# Mutating a nanobody against a bacterial DUF4248 protein

The starting design is a nanobody that sits across a loop and the C-terminal end of its target, a bacterial DUF4248 domain-containing protein.

Target: MPDEDFKIRSYGFQELAQLYLPHIQPRSASIRLRAWIDRSPELSQKLENLGLLKGCRILTPEMVREIVKVVGKP

Starting nanobody: EVQLVESGGGLVQPGGSLRLSCAASGRTSSIYSTGWFRQAPGKGRELVASILNRISLKYYPDSVEGRFTISRDNAKRMVYLQMNSLRAEDTAVYYCAALYRRSPGNFEKYWGQGTQVTVSS

This is the structural model for those sequences.
Amino acid sequence: MPDEDFKIRSYGFQELAQLYLPHIQPRSASIRLRAWIDRSPELSQKLENLGLLKGCRILTPEMVREIVKVVGKP
Amino acid sequence: EVQLVESGGGLVQPGGSLRLSCAASGRTSSIYSTGWFRQAPGKGRELVASILNRISLKYYPDSVEGRFTISRDNAKRMVYLQMNSLRAEDTAVYYCAALYRRSPGNFEKYWGQGTQVTVSS
Repeated sequence: MPDEDFKIRSYGFQELAQLYLPHIQPRSASIRLRAWIDRSPELSQKLENLGLLKGCRILTPEMVREIVKVVGKP
Repeated sequence: EVQLVESGGGLVQPGGSLRLSCAASGRTSSIYSTGWFRQAPGKGRELVASILNRISLKYYPDSVEGRFTISRDNAKRMVYLQMNSLRAEDTAVYYCAALYRRSPGNFEKYWGQGTQVTVSS
């Protein structure tokens, strides 16, 4: 199969985290992704400006794009 | 259709070091992620390091953070686990595993046969 199966689209937060950390449980992956975001003040501010609030479980395509710019495409 | 062969295990004293190797053959270009797992007697397998193929993103659980380092040599189709400051509780069979992504959210995992690491005085 092609290895180009990652697309910029809406993702669940846990769904995206699992793509970065596929070997650990989904909740643990989400915790790690949030920590990575929190460690980047510029990314945190951009996501907040795009509407990512505490407790949001859905990432818009724009939010995903910003995460990928910082962390890299999974 | 990937084959994984671990090597480098052995007997070492506490505080010592070992480097494990995972040689991959077959269709290695499609590997999504490679991980090192370990299994102590009577316990389940636990992840001790992983590396995401596309961006070399590494992960370690707290139990080995700062002591274990995963690395990759794509030209040689090798993944390594450098284990330093070894402790008795690190004694286990160590396995490498490769994940392939078959579809969104679906991964297929292939295991090596394992290599024994024993840390004893």

Numbering runs sequentially along each chain, without an antibody scheme. The binder's Ser33, Phe37, Leu47, Ser50 and Leu99 surround target His23. CDR2 covers the target's helical Tyr20 and its tail, Val71 to Pro74, while CDR3 reaches target Asp5. All structures and effects here are computed predictions, with no binding measured.

Each trial is compared with the parent sequence, the best design so far.

## Trial 1: Y32W

In CDR1, Tyr32 touches target Pro22 and Pro74 and hydrogen-bonds to the target's Leu19 backbone. What does tryptophan do here?

Result: Predicted affinity decreases sharply, and the model cannot place the binder reliably. The larger ring may not fit these surroundings.

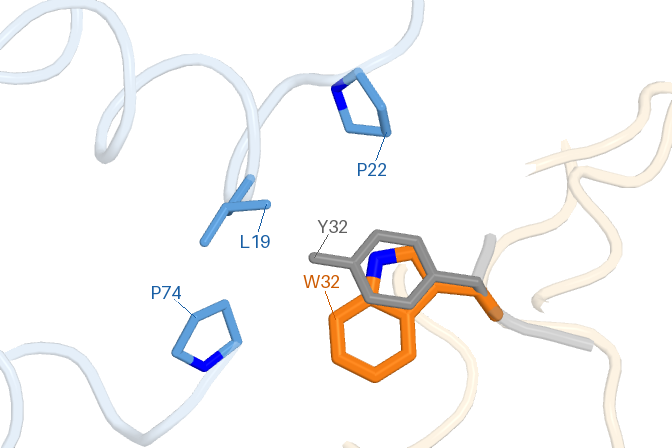
Y32W overlaid on the parent pose near target Leu19, Pro22 and Pro74, with the old side chain gray, the new orange and target residues blue. Throughout, dashed lines are the polar contacts of just the one model drawn; the description keeps to bonds found in a majority of the models.

## Trial 2: S33N/G35L/L52G

Binder Ser33 hydrogen-bonds to target His23, which binder Gly35 grazes, while CDR2's Leu52 rests against target Tyr20 and Pro74. How does redistributing their bulk fare?

Result: The design is predicted to bind far worse, with no dependable pose. Crowding around the histidine or losing leucine's packing could be responsible.

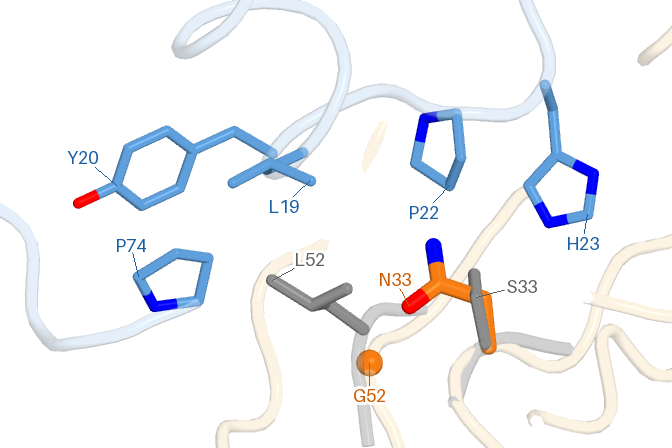
S33N and L52G overlaid on the parent pose near target Tyr20, His23 and Pro74.

## Trial 3: S33T

Threonine keeps the hydroxyl that binder Ser33 offers target His23 and adds a methyl. Does that matter?

Result: The predicted effect is strongly negative, and placement is uncertain. There may be little room for a branched side chain.

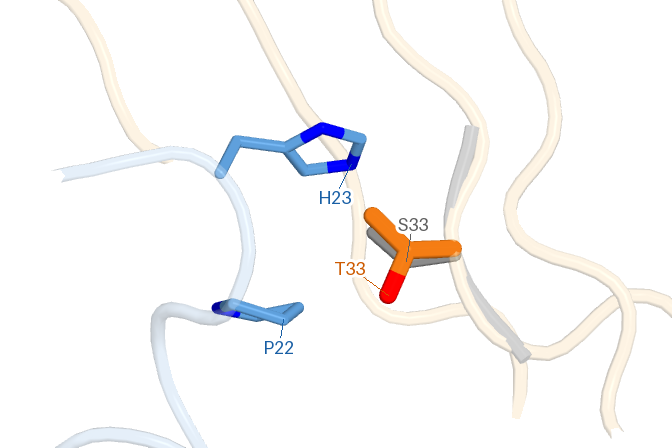
S33T overlaid on the parent pose beside target Pro22 and His23.

## Trial 4: S50Y/Y59W/R101N

In CDR2, Ser50 touches target His23, and Tyr59 meets target Leu21, Ile24 and Arg32. CDR3's Arg101 forms a salt bridge with target Asp5. What follows from replacing all three?

Result: By the model, binding is much less likely, and no clear pose emerges. The larger rings may clash, though no mutation is isolated.

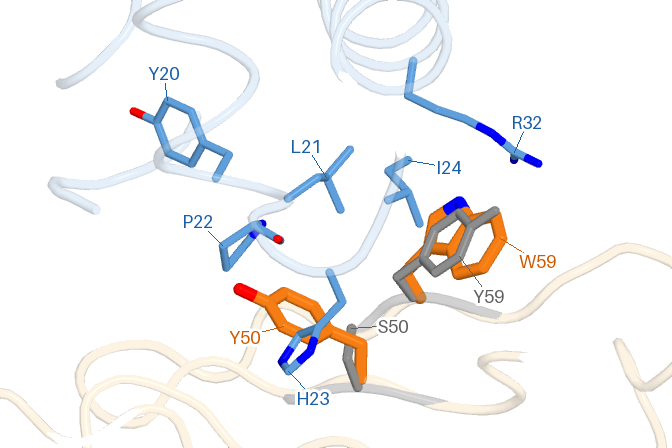
S50Y and Y59W overlaid on the parent pose near target Leu21, His23, Ile24 and Arg32.

## Trial 5: R101L

What happens when binder Arg101, paired with target Asp5, becomes an uncharged leucine?

Result: Predicted affinity increases, and this becomes the parent sequence. Leu101 only brushes target Glu4, but binder Arg54 no longer sits close to the like charge of target Lys73. Reduced repulsion may contribute, since leucine's own contact explains little.

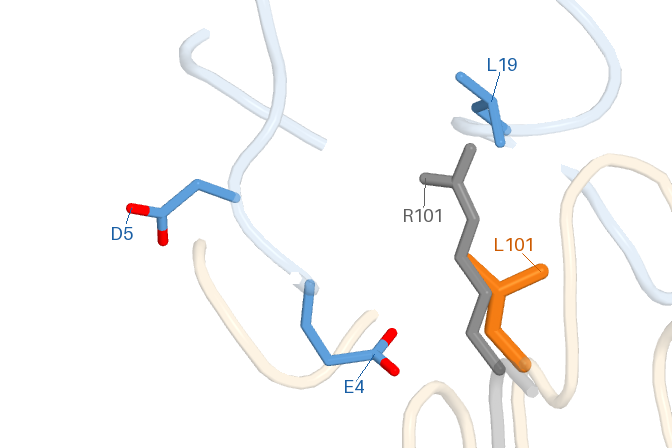
R101L beside target Glu4, Asp5 and Leu19.

## Trial 6: Y32W/T34W/I55N

Binder Tyr32 contacts target Leu19, Pro22 and Pro74, and binder Thr34 grazes target His23. CDR2's Ile55 lies against target Tyr20 and Val71 to Lys73. How do two tryptophans and an asparagine compare?

Result: The design is predicted to bind better, and all three mutations join the parent sequence. Trp32 nestles against target Phe6, Leu19 and Pro74, keeping the hydrogen bond to Leu19. Asn55 hydrogen-bonds to the target backbone at Val71 and Lys73, while Trp34 makes little contact. Binder Arg27 and Ser30 now engage target Asp3.

Y32W alone was strongly unfavorable in the starting design, so its effect apparently depends on its companions or on R101L.

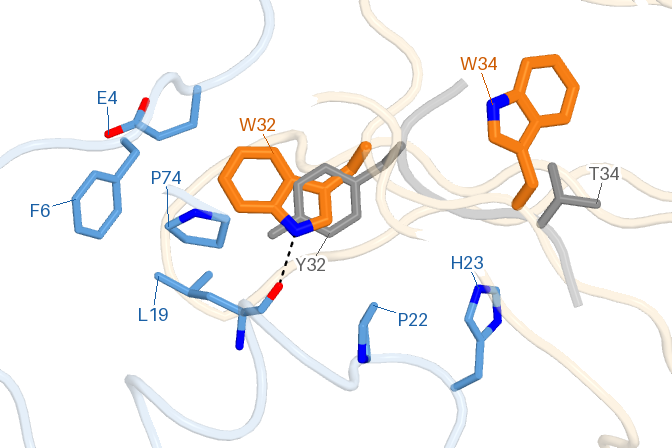
Y32W and T34W with target Phe6, Leu19, His23 and Pro74.

## Trial 7: L101P

Binder Leu101 now touches target Glu4 and Leu19 and shares a backbone hydrogen bond with that glutamate. How does proline fare?

Result: Predicted affinity decreases steeply. Pro101 makes no lasting contact, and CDR1 loses its hold on target Asp3 and Phe6. Proline's rigid ring and missing amide hydrogen may release the target's N-terminal segment.

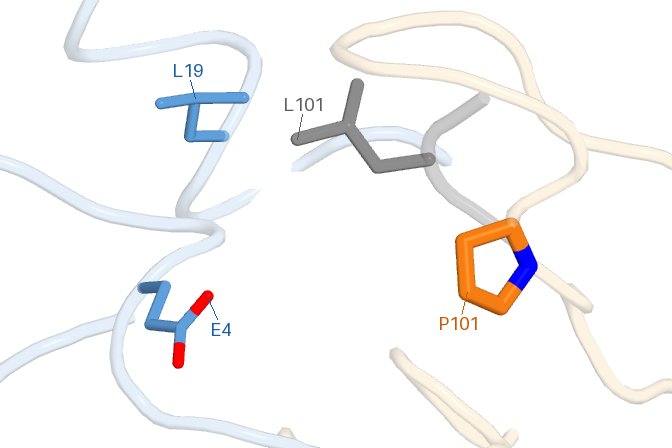
L101P beside target Glu4 and Leu19.

## Trial 8: W32F

Binder Trp32 lies among target Phe6, Leu19 and Pro74, bonding to the leucine's backbone. What does a smaller aromatic ring do?

Result: The predicted effect is negative. Phe32 touches target Leu19, Pro22 and Pro74 but loses Phe6 and the hydrogen bond, suggesting that tryptophan's reach and ring NH are useful.

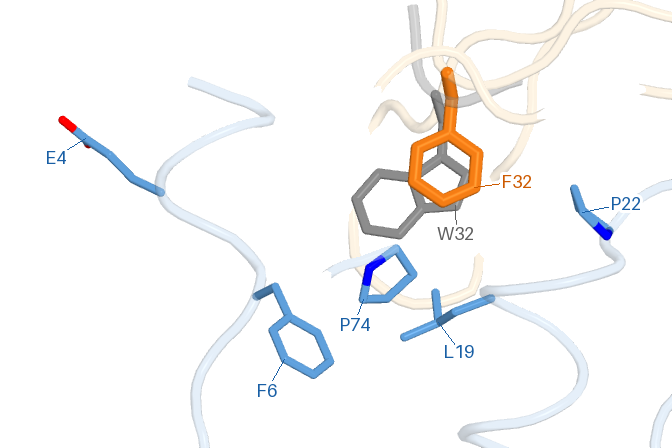
W32F among target Phe6, Leu19, Pro22 and Pro74.

## Trial 9: Y59H

Binder Tyr59 leans on target Leu21, Ile24 and Arg32. How does histidine compare?

Result: Predicted affinity is essentially unchanged, and the parent sequence keeps tyrosine. His59 meets the same residues, so either ring seems adequate.

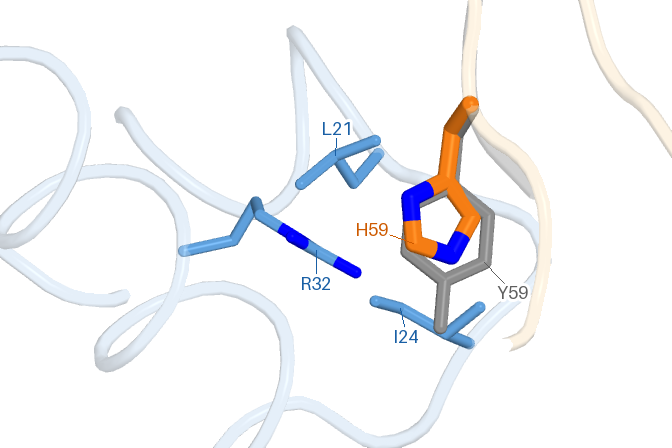
Y59H against target Leu21, Ile24 and Arg32.

## Trial 10: L101Q

Binder Leu101 contacts target Glu4 and Leu19. What if it becomes a polar glutamine?

Result: The model makes binding far less likely. Gln101 shifts to target Asp5, and CDR1's contacts with target Asp3 and Phe6 disappear. Glutamine has a normal backbone, so leucine's nonpolar side chain probably matters too.

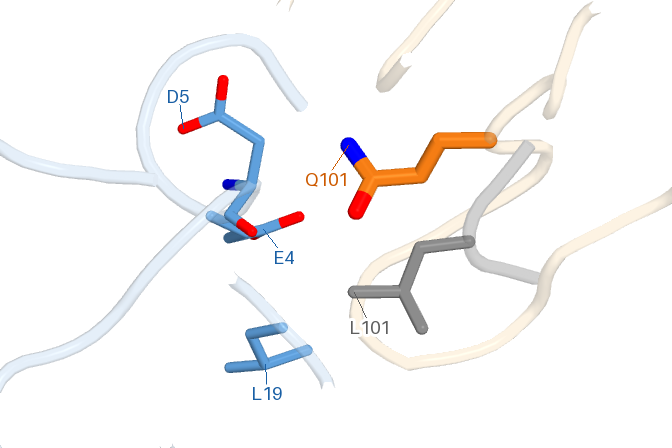
L101Q near target Glu4, Asp5 and Leu19.

## Trial 11: L52K

Binder Leu52 sits against target Tyr20 and Pro74. What is the effect of a positive charge here?

Result: The variant is predicted to bind much worse. Lys52 keeps both partners, but binder Arg54 loses its packing against target Pro74, and binder Asn55 its bond to target Val71. A charge in this nonpolar patch may unsettle CDR2.

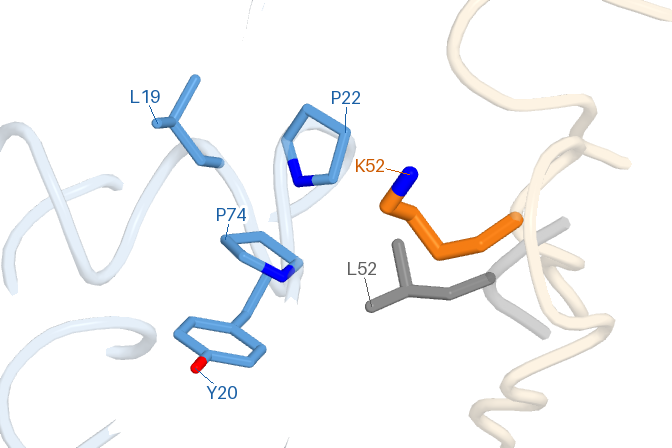
L52K beside target Tyr20 and Pro74.

## Trial 12: S33I

Binder Ser33 touches target Pro22 and hydrogen-bonds to target His23. How does a hydrophobic isoleucine fare?

Result: Predicted affinity decreases. Ile33 touches both residues without the hydrogen bond, which extra bulk apparently cannot replace.

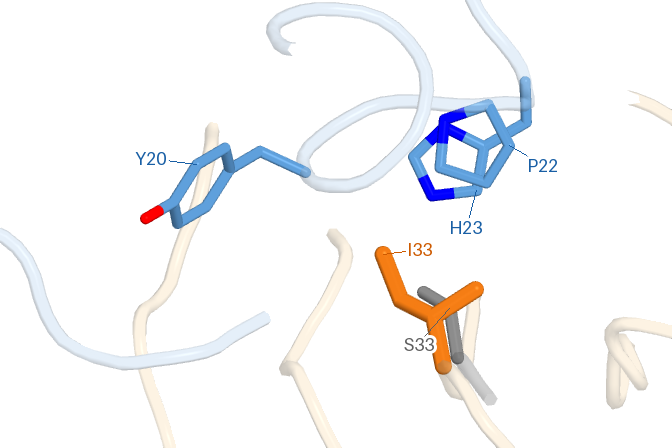
S33I beside target Pro22 and His23.

## Trial 13: R27K/L101P/F107L

CDR1's Arg27 pairs with target Asp3. In CDR3, Leu101 meets target Glu4 and Leu19, and Phe107 covers target Leu19 and Pro22. What do these mutations do together?

Result: The predicted effect is strongly negative. Lys27 and Leu107 lack persistent contacts, Pro101 meets target Met1, and binder Arg54 switches from target Asp5 to Asp3. Proline alone was very costly, so the other mutations cannot be judged.

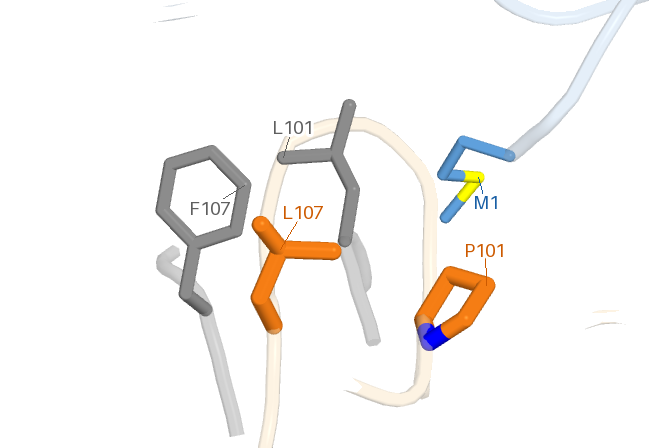
L101P and F107L with target Met1, the parent binder overlaid on the new pose.

## Trial 14: R27Q/R54Q/N55L

Binder Arg27 and Arg54 form salt bridges with target Asp3 and Asp5, respectively. Binder Arg54 and Asn55 also hydrogen-bond to the backbone of the target's tail. What follows from two glutamines and a leucine?

Result: Binding is far less likely by the model, which finds no convincing arrangement. Weakening polar links to both ends of the target is a plausible cause.

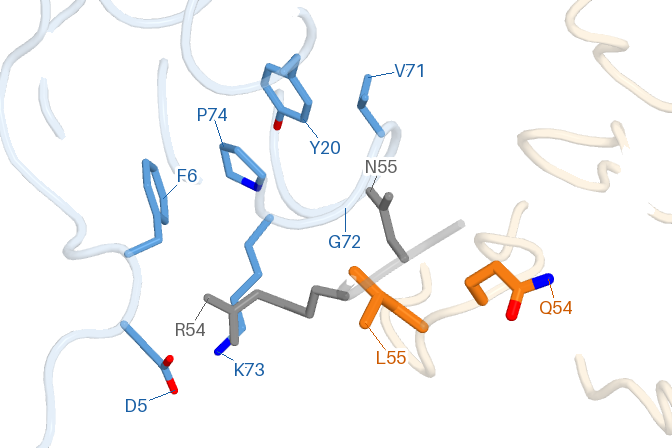
R54Q and N55L near target Asp5, Val71, Lys73 and Pro74.

## Trial 15: Y100E/L101T/S103G

In CDR3, Tyr100 and Ser103 skim target Asp3 and Glu4, respectively, while Leu101 holds target Glu4 and Leu19. How does the altered loop compare?

Result: It is predicted to bind worse. Thr101 hydrogen-bonds to target Asp5, Gly103 grazes it, and Glu100 finds no steady partner. CDR1 loses target Asp3 and Phe6. Removing leucine or adding negative charge near an acidic segment could explain this.

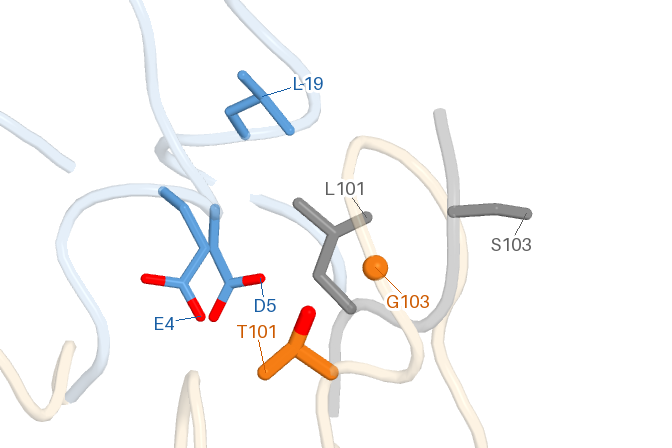
L101T and S103G near target Glu4, Asp5 and Leu19.

## Trial 16: R54Y/Y59F/R102Y

Binder Arg54 and Arg102 pair with target Asp5 and Asp3, respectively, and binder Tyr59 touches target Leu21, Ile24 and Arg32. What do these aromatic replacements bring?

Result: Predicted affinity decreases greatly, and the pose is unresolved. Losing the salt bridges seems the likelier cause, since position 59 tolerated histidine.

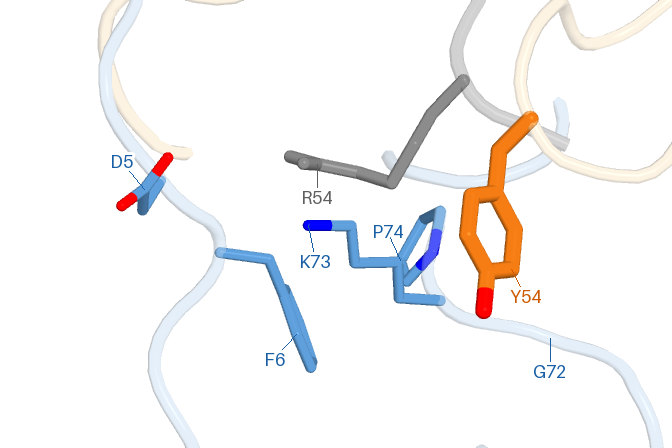
R54Y near target Asp5, Lys73 and Pro74.

## Trial 17: S33A

Binder Ser33 contacts target Pro22 and hydrogen-bonds to target His23. What happens without its hydroxyl?

Result: The predicted effect is negative. Ala33 scarcely reaches either residue, so small size alone appears insufficient.

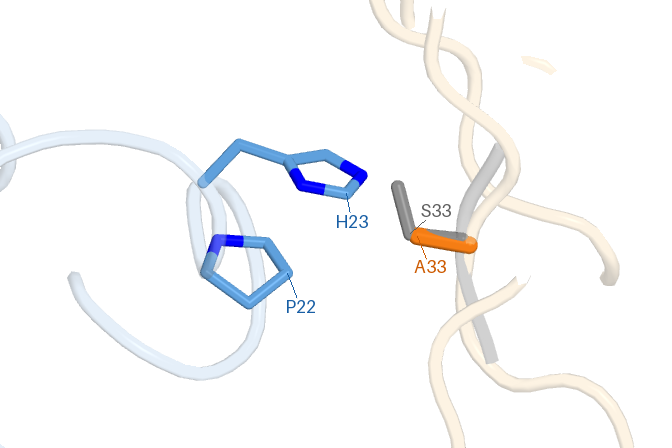
S33A beside target Pro22 and His23.

## The design carried forward

The best design is Y32W/T34W/I55N/R101L, from trial 6. It is predicted to bind far better than the start, with moderate confidence in the modelled interface.

Final nanobody: EVQLVESGGGLVQPGGSLRLSCAASGRTSSIWSWGWFRQAPGKGRELVASILNRNSLKYYPDSVEGRFTISRDNAKRMVYLQMNSLRAEDTAVYYCAALYLRSPGNFEKYWGQGTQVTVSS

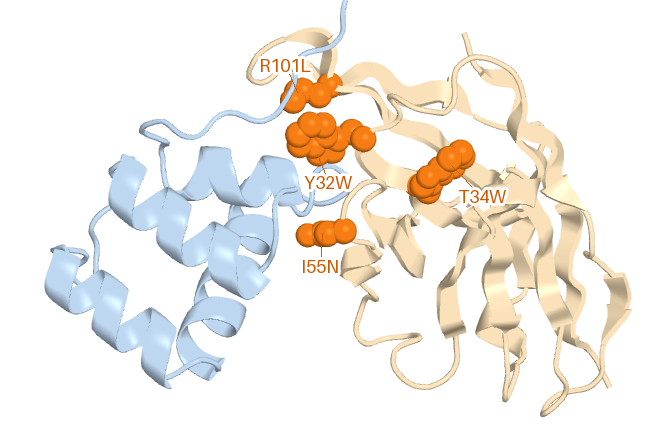
The final complex, with the target pale blue, the binder pale orange and the mutated side chains as orange spheres.

## What this target wants

Around target Pro22 and His23, the predictions favor a small, unbranched hydrogen-bonding residue at binder position 33, where serine beats threonine, isoleucine and alanine.

On the target's nonpolar surface of Phe6, Leu19, Tyr20 and Pro74, they favor binder Leu52, Leu101 and Trp32, the tryptophan only alongside the other retained mutations. Binder position 59 accepts tyrosine or histidine.

The favored design also sets binder Arg27, Arg54 and Arg102 against target Asp3 and Asp5, and binder Asn55 against the backbone of the target's tail, though none was tested alone. The predictions argue against stripping these polar contacts, placing lysine at binder position 52, or putting proline or glutamine at 101.